# Reading a nanobody's interface with an HNH domain-containing protein

The target is an HNH domain-containing protein, possibly just one domain of it: MKSIIPGEDDKRCFICQKYGPEHVHHCLHGPYRWLADKYGLTVHLCVSCHMLLHDKGRYDRELEALAQEAFESKYSHEEFMQIFQKNWR

The starting binder is a 118-residue nanobody (VHH): QVQLQESGGGLVQAGGSLRLSCAASGTSSSIFAMGWYRQAPGKEREFVATILEDGGTNYADSVKGRFTISRDNAKNTVYLQMNSLKPEDTAVYYCAVLGLAPLFKRYWGQGTQVTVSS

In silico complex, binder last:
Amino acid sequence: MKSIIPGEDDKRCFICQKYGPEHVHHCLHGPYRWLADKYGLTVHLCVSCHMLLHDKGRYDRELEALAQEAFESKYSHEEFMQIFQKNWR
Amino acid sequence: QVQLQESGGGLVQAGGSLRLSCAASGTSSSIFAMGWYRQAPGKEREFVATILEDGGTNYADSVKGRFTISRDNAKNTVYLQMNSLKPEDTAVYYCAVLGLAPLFKRYWGQGTQVTVSS
């Protein structure tokens, strides 16, 4: 599914806007990764930004919150809690 | 309501240096990434450098080794130290910030002219 994250597209890195990103980052992890894929809770990243996010995991909380906000903007908070059964906000 | 104030542009001879500054106000606790972009006449705006809240950096290949991005989180200010300037670096330089969750909204400055003469 195409991403529903505001400001995301497949032509520019979500973070630095450099043209030609090669990595898809799932904003939810582990058991929730397939739901992120299903509902388009993904962003495209260039190699450098992808490595920065993965090496330290420092922005996981921020991207998880972004994913929930994007989902709830399109669907609802109640629907998010029913499907994901967790709150990242 | 994020406001970006750019400064430091000007005219410089090839081989010279300039330091650009951009101060962000309005949502200082929400800034995830700060960066510099440039647009030369007749060309599209291109990425120059970005710095994340934790200090991680990314540079365009054309400026690696010559430009250094830094930020002062207490002042929500991003800097671009430009050394060994070339005529090809002539452009309007734009500051941009990416706000943190829940919105991840991007804001742009109005630009500052950098002109490098031979």

The site on the target combines loop residues (R12, F14 through K18, and C46) with helical ones (S48, C49, L52, Y59, E62, L63, A65, L66 and E69). Numbering is sequential along each chain, rather than by an antibody scheme. Every structure and binding effect here comes from prediction, not measurement.

## Round 1: F32L

Q: Does F32L, in CDR1, make the nanobody bind the target better?

A: Yes, predicted binding goes up. Phenylalanine lies against target I15, L53 and Y59, while leucine keeps only I15 and Y59. The contacts alone do not explain the gain, though a smaller, flexible hydrophobic side chain may fit more comfortably. This becomes the running best.

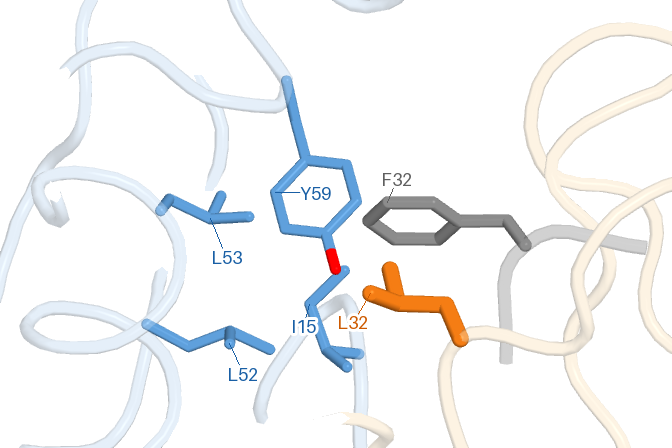
F32L beside target I15, L52, L53 and Y59, with the old side chain gray, the new one orange and target residues blue. Throughout, dashed lines are the polar contacts of just the one model drawn; the text follows the consensus of the predictions, so the two can differ.

## Round 2: E53Q and L98I

Q: Do E53Q in CDR2 and L98I in CDR3 strengthen binding?

A: No, modelled binding gets weaker, so neither is kept. Glutamine retains the hydrogen bond to target Y59 but, being neutral, loses glutamate's salt bridge with target R58. Isoleucine touches target I15 as leucine did, while binder R106 loses its hydrogen bond to that residue's backbone. Either change could be responsible.

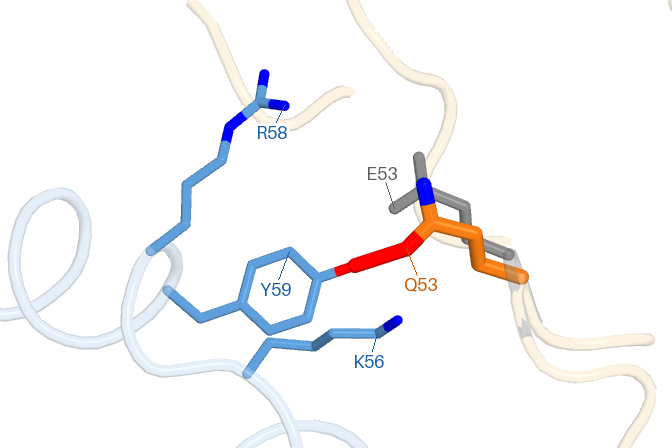
E53Q with target K56, R58 and Y59.

## Round 3: L100P

Q: Is L100P, in CDR3, an upgrade over the running best?

A: No, it is a predicted downgrade, and leucine stays. Leucine rests on target Y59 and E62; proline makes no lasting contact. Binder A101 picks up E62, but binder L103 leaves target A65 and L66. Proline's short ring and constrained backbone may reshape the loop.

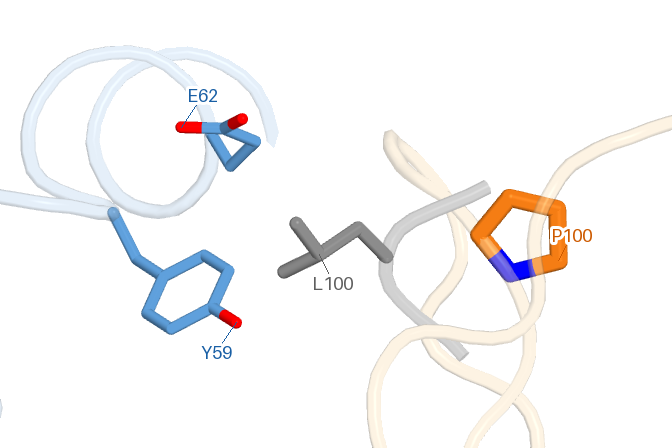
L100P with target Y59 and E62.

## Round 4: L100F and F104Y

Q: Do L100F and F104Y, both in CDR3, make the nanobody bind better?

A: No, it is predicted to bind far worse, and both are dropped. Before, L100 meets target Y59 and E62, and F104 nestles among target F14, I15, E62, L63 and L66. Afterwards, the binder cannot be placed reliably. Extra bulk at 100 or a hydroxyl in the largely hydrophobic pocket could be the cause.

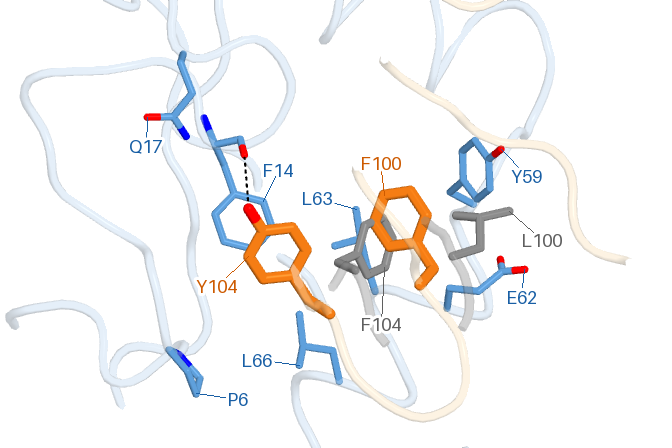
L100F and F104Y with target F14, Y59, E62, L63 and L66.

## Round 5: L32Y

Q: Does L32Y, in CDR1, strengthen binding?

A: No, computed binding gets much weaker, so leucine remains. Its contacts with target I15 and Y59 give way to an uncertain binding arrangement. Since phenylalanine is accommodated in the starting design, tyrosine's added hydroxyl may be too much for this spot.

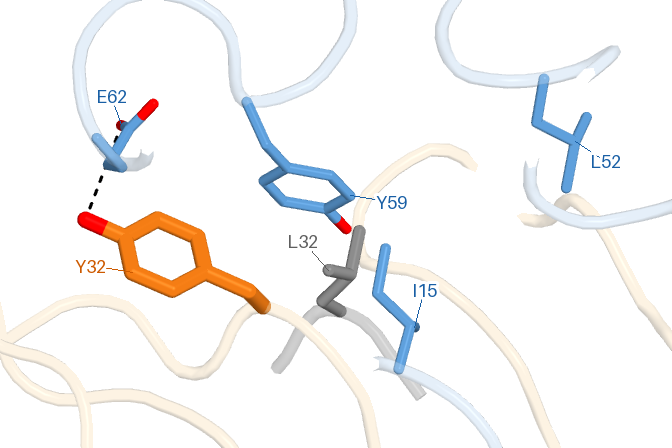
L32Y with target I15, L52, Y59 and E62.

## Round 6: T50K

Q: Is T50K, in CDR2, an upgrade?

A: No, it is a large predicted downgrade and is discarded. Lysine keeps threonine's contact with target C16 and adds a hydrogen bond to target S48. However, the binder shifts, separating its Y37, L98 and L100 from target Q17, I15 and Y59, respectively. The long, charged side chain apparently needs more room than this position offers.

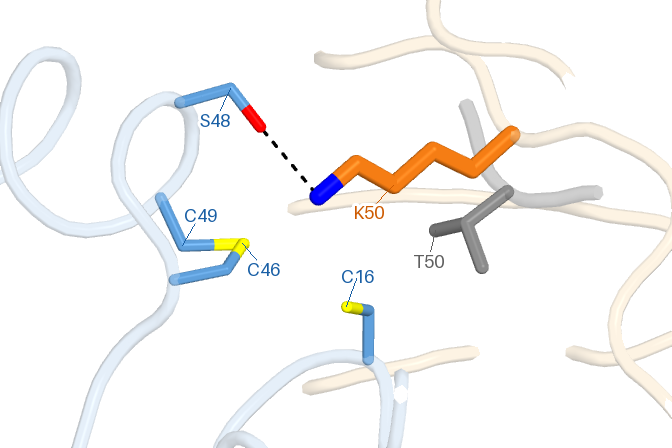
T50K with target C16, C46, S48 and C49.

## Round 7: G56S and N58D

Q: Do G56S and N58D, both in CDR2, make the nanobody bind better?

A: Yes, predicted binding improves, and both join the running best. Position 56 has no stable target contact as glycine or serine. Position 58 trades a hydrogen bond to target S48 for packing and a salt bridge with target K18, while binder E44 pairs with target R12. These charge pairs may help, but neither change is tested alone.

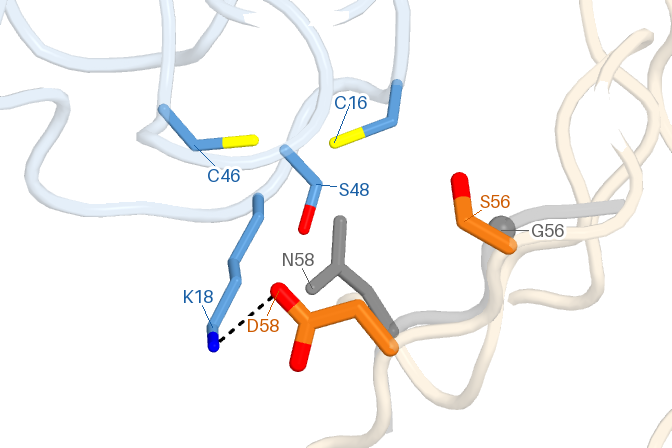
G56S and N58D with target C16, K18, C46 and S48.

## Round 8: L100P

Q: Does L100P strengthen binding now that CDR2 has changed?

A: No, modelled binding gets far weaker. Leucine touches target Y59 in the running best, whereas the proline variant has no dependable placement. Proline seems to suit this CDR3 position in neither background, and leucine stays.

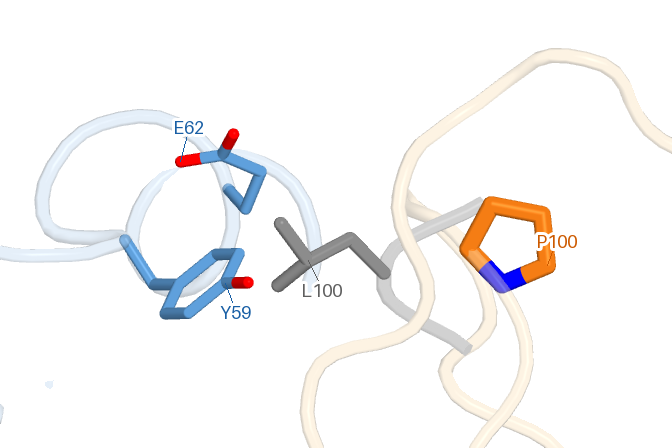
L100P with target Y59 and E62.

## Round 9: S30R

Q: Is S30R, in CDR1, an upgrade?

A: No, it is a sideways move in the prediction, so serine stays. Serine has no consistent target contact, and arginine brings a positive charge near target R58. Any repulsion seems to cost little, perhaps because the position lies at the interface's edge.

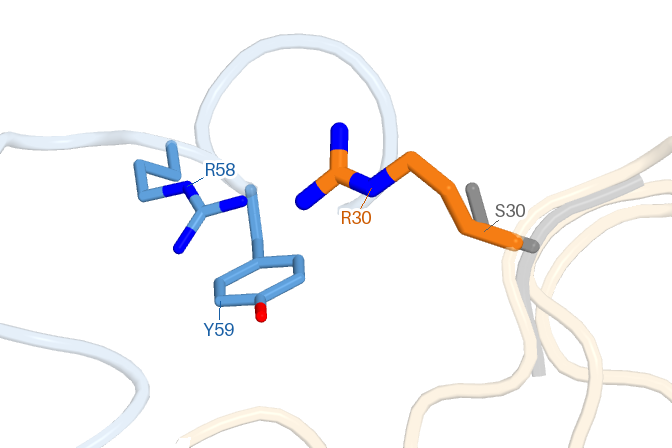
S30R with target R58 and Y59.

## Round 10: D58V and P102S

Q: Do D58V in CDR2 and P102S in CDR3 make the nanobody bind better?

A: Yes, computed binding goes up, and both are carried forward. Valine gives up aspartate's salt bridge but still lies against target K18. That lysine now forms a salt bridge with binder D61 and a hydrogen bond with the backbone of binder Y59. Position 102 makes no persistent contact either way, although neighbouring L103 gains target E62. Valine may suit lysine's hydrocarbon stem, or serine may relax CDR3; their contributions cannot be separated.

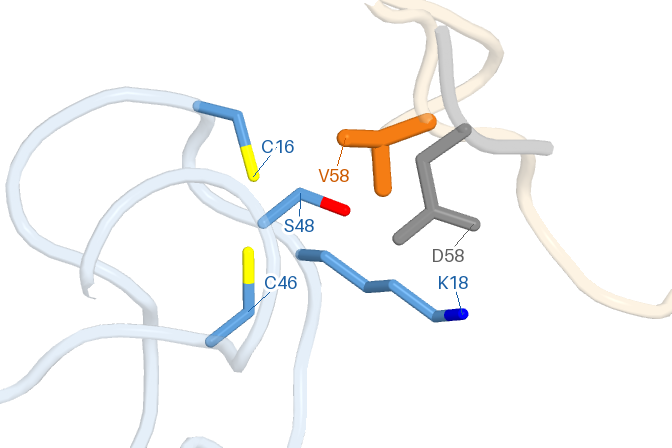
D58V with target C16, K18, C46 and S48.

## Round 11: Y59E

Q: Does Y59E, in the binder's CDR2, strengthen binding?

A: No, predicted binding stays about the same, and tyrosine is retained. Both residues hydrogen-bond to target K18 through their backbone, which probably explains why such different side chains make so little difference.

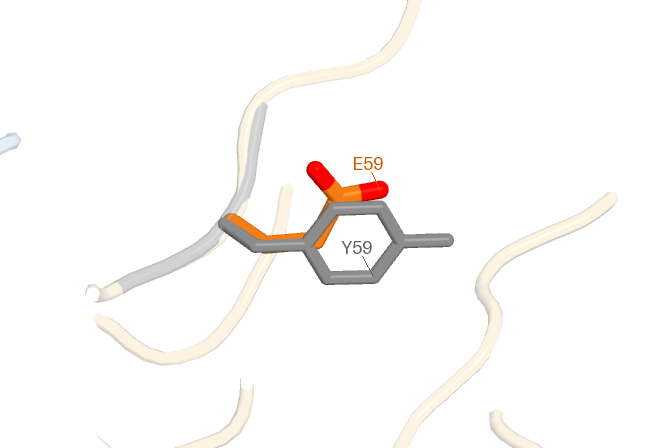
The binder's Y59E change, with no target residue near enough to be drawn.

## Round 12: L103F and F104Y

Q: Are L103F and F104Y, in CDR3, an upgrade?

A: No, they are a steep predicted downgrade and are set aside. Position 103 moves from target E62, A65 and E69 to target Y59, E62 and L63. Tyrosine at 104 keeps only target L66, losing F14, I15, E62 and L63. Binder D61 also loses its salt bridge with target K18. The bulkier pair seems to pull 104 out of its pocket, though either change might drive that.

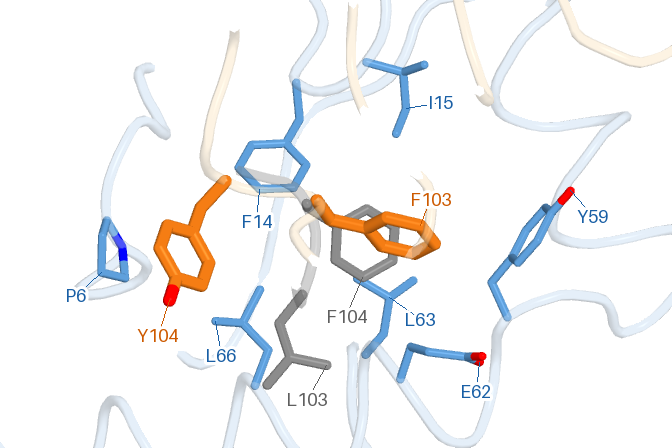
L103F and F104Y with target F14, I15, Y59, E62, L63 and L66.

## Round 13: L98Y

Q: Does L98Y, in CDR3, make the nanobody bind better?

A: No, it is expected to bind far worse, so leucine stays. Tyrosine adds target F14 to the existing I15 contact. But binder L103 loses target E62 and A65, and the bridge from binder D61 to target K18 breaks. The ring may crowd the area where binder F104 sits.

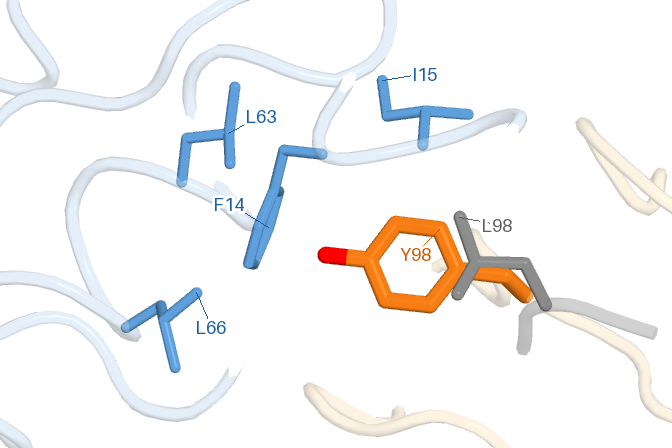
L98Y with target F14, I15, L63 and L66.

## Round 14: L103R and F104H

Q: Do L103R and F104H, in CDR3, strengthen binding?

A: No, predicted binding weakens sharply, and neither is kept. L103 lies along target E62, A65 and E69, and F104 fills the adjacent pocket; the variant yields no trustworthy complex. Arginine might seem a match for those glutamates, but making both residues polar plausibly sacrifices too much hydrophobic packing.

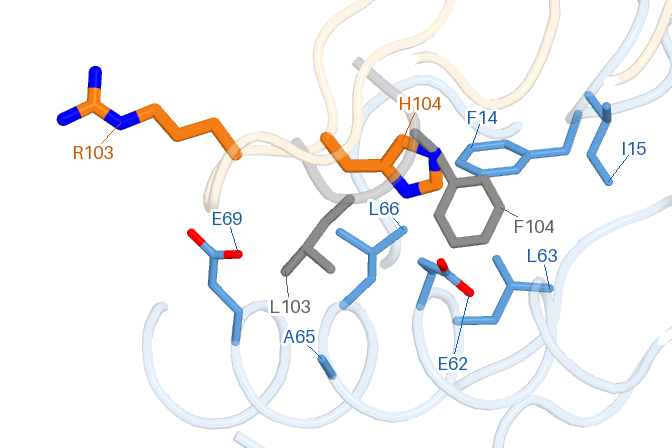
L103R and F104H with target F14, I15, E62, L63, A65, L66 and E69.

## Round 15: L52D and R106K

Q: Are L52D in CDR2 and R106K in CDR3 an upgrade?

A: No, they are a major modelled downgrade, and both are dropped. Binder L52 covers target S48, C49 and L52, while R106 touches target Q17 and hydrogen-bonds to the backbone of target F14 and I15. With the changes, the binder's position is unresolved. Aspartate may be costly to bury, and lysine may not reproduce arginine's spread of hydrogen bonds.

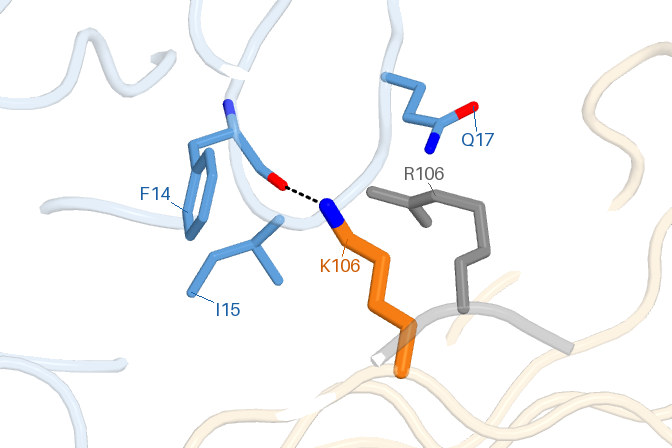
R106K with target F14, I15 and Q17.

## Round 16: L32V and F104L

Q: Do L32V in CDR1 and F104L in CDR3 make the nanobody bind better?

A: No, computed binding is far worse, and the running best stands. Valine keeps target Y59 but loses target I15 and L52. Leucine at 104 keeps target F14, E62 and L63 but loses I15 and L66. The salt bridge to target K18 also goes. Both replacements are hydrophobic but smaller, so together they probably underfill the space around I15.

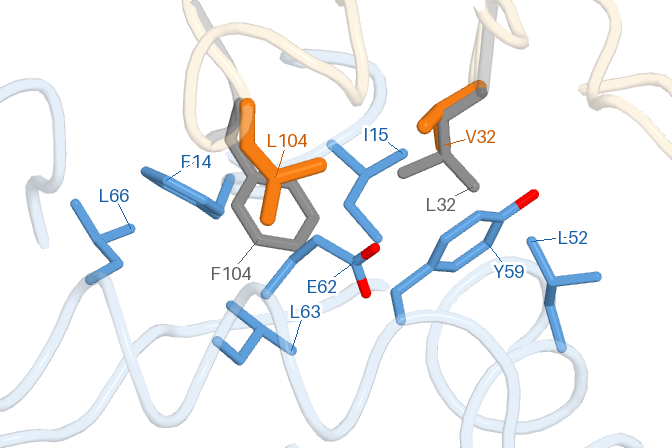
L32V and F104L with target F14, I15, L52, Y59, E62, L63 and L66.

## Round 17: L52A

Q: Does L52A, in the binder's CDR2, strengthen binding?

A: No, predicted binding gets much weaker, and leucine remains. It spans target S48, C49 and L52, whereas alanine leaves the binder without a reliable fit. This lone change suggests that the patch needs more hydrophobic bulk than a methyl group provides.

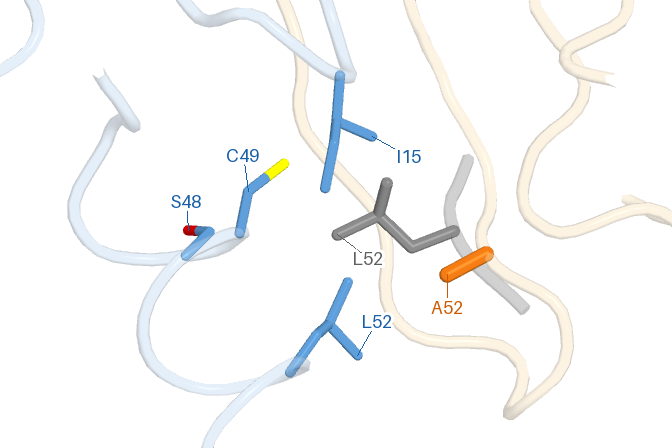
The binder's L52A change with target I15, S48, C49 and L52.

## The best design

The round 10 design is the best overall, with far better predicted binding than the start and a confidently modelled interface. It carries F32L, G56S, N58V (by way of aspartate) and P102S.

Its sequence is: QVQLQESGGGLVQAGGSLRLSCAASGTSSSILAMGWYRQAPGKEREFVATILEDGSTVYADSVKGRFTISRDNAKNTVYLQMNSLKPEDTAVYYCAVLGLASLFKRYWGQGTQVTVSS

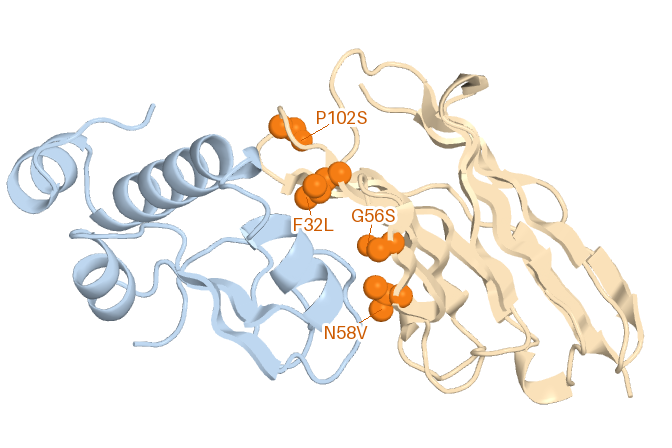
The final complex, with the target pale blue, the binder pale orange and side chains that differ from the start as orange spheres.

## What this target wants from a binder

The predictions favor closely fitted hydrophobic side chains. On the binder, that means leucine at 32 and 98 against target I15, at 52 against target S48, C49 and L52, and at 100 against target Y59 and E62. They also favor keeping L103 along the target helix and F104 among target F14, I15, L63 and L66, although those two are only changed in pairs.

Around this core, the favored design holds the target loop with a compact T50 beside C16 and with Y37 and R106 hydrogen-bonding to its backbone. Target K18 is met by binder V58, D61 and the backbone at 59, while binder E53 hydrogen-bonds to target Y59. Binder positions 30 and 59 tolerate the side chains tried.

The predictions argue against tyrosine at 32 or 98, lysine at 50, alanine at 52, proline at 100, and paired changes that enlarge, shrink or add polarity to the core. A new contact appears to be worth little when it displaces the packing already there.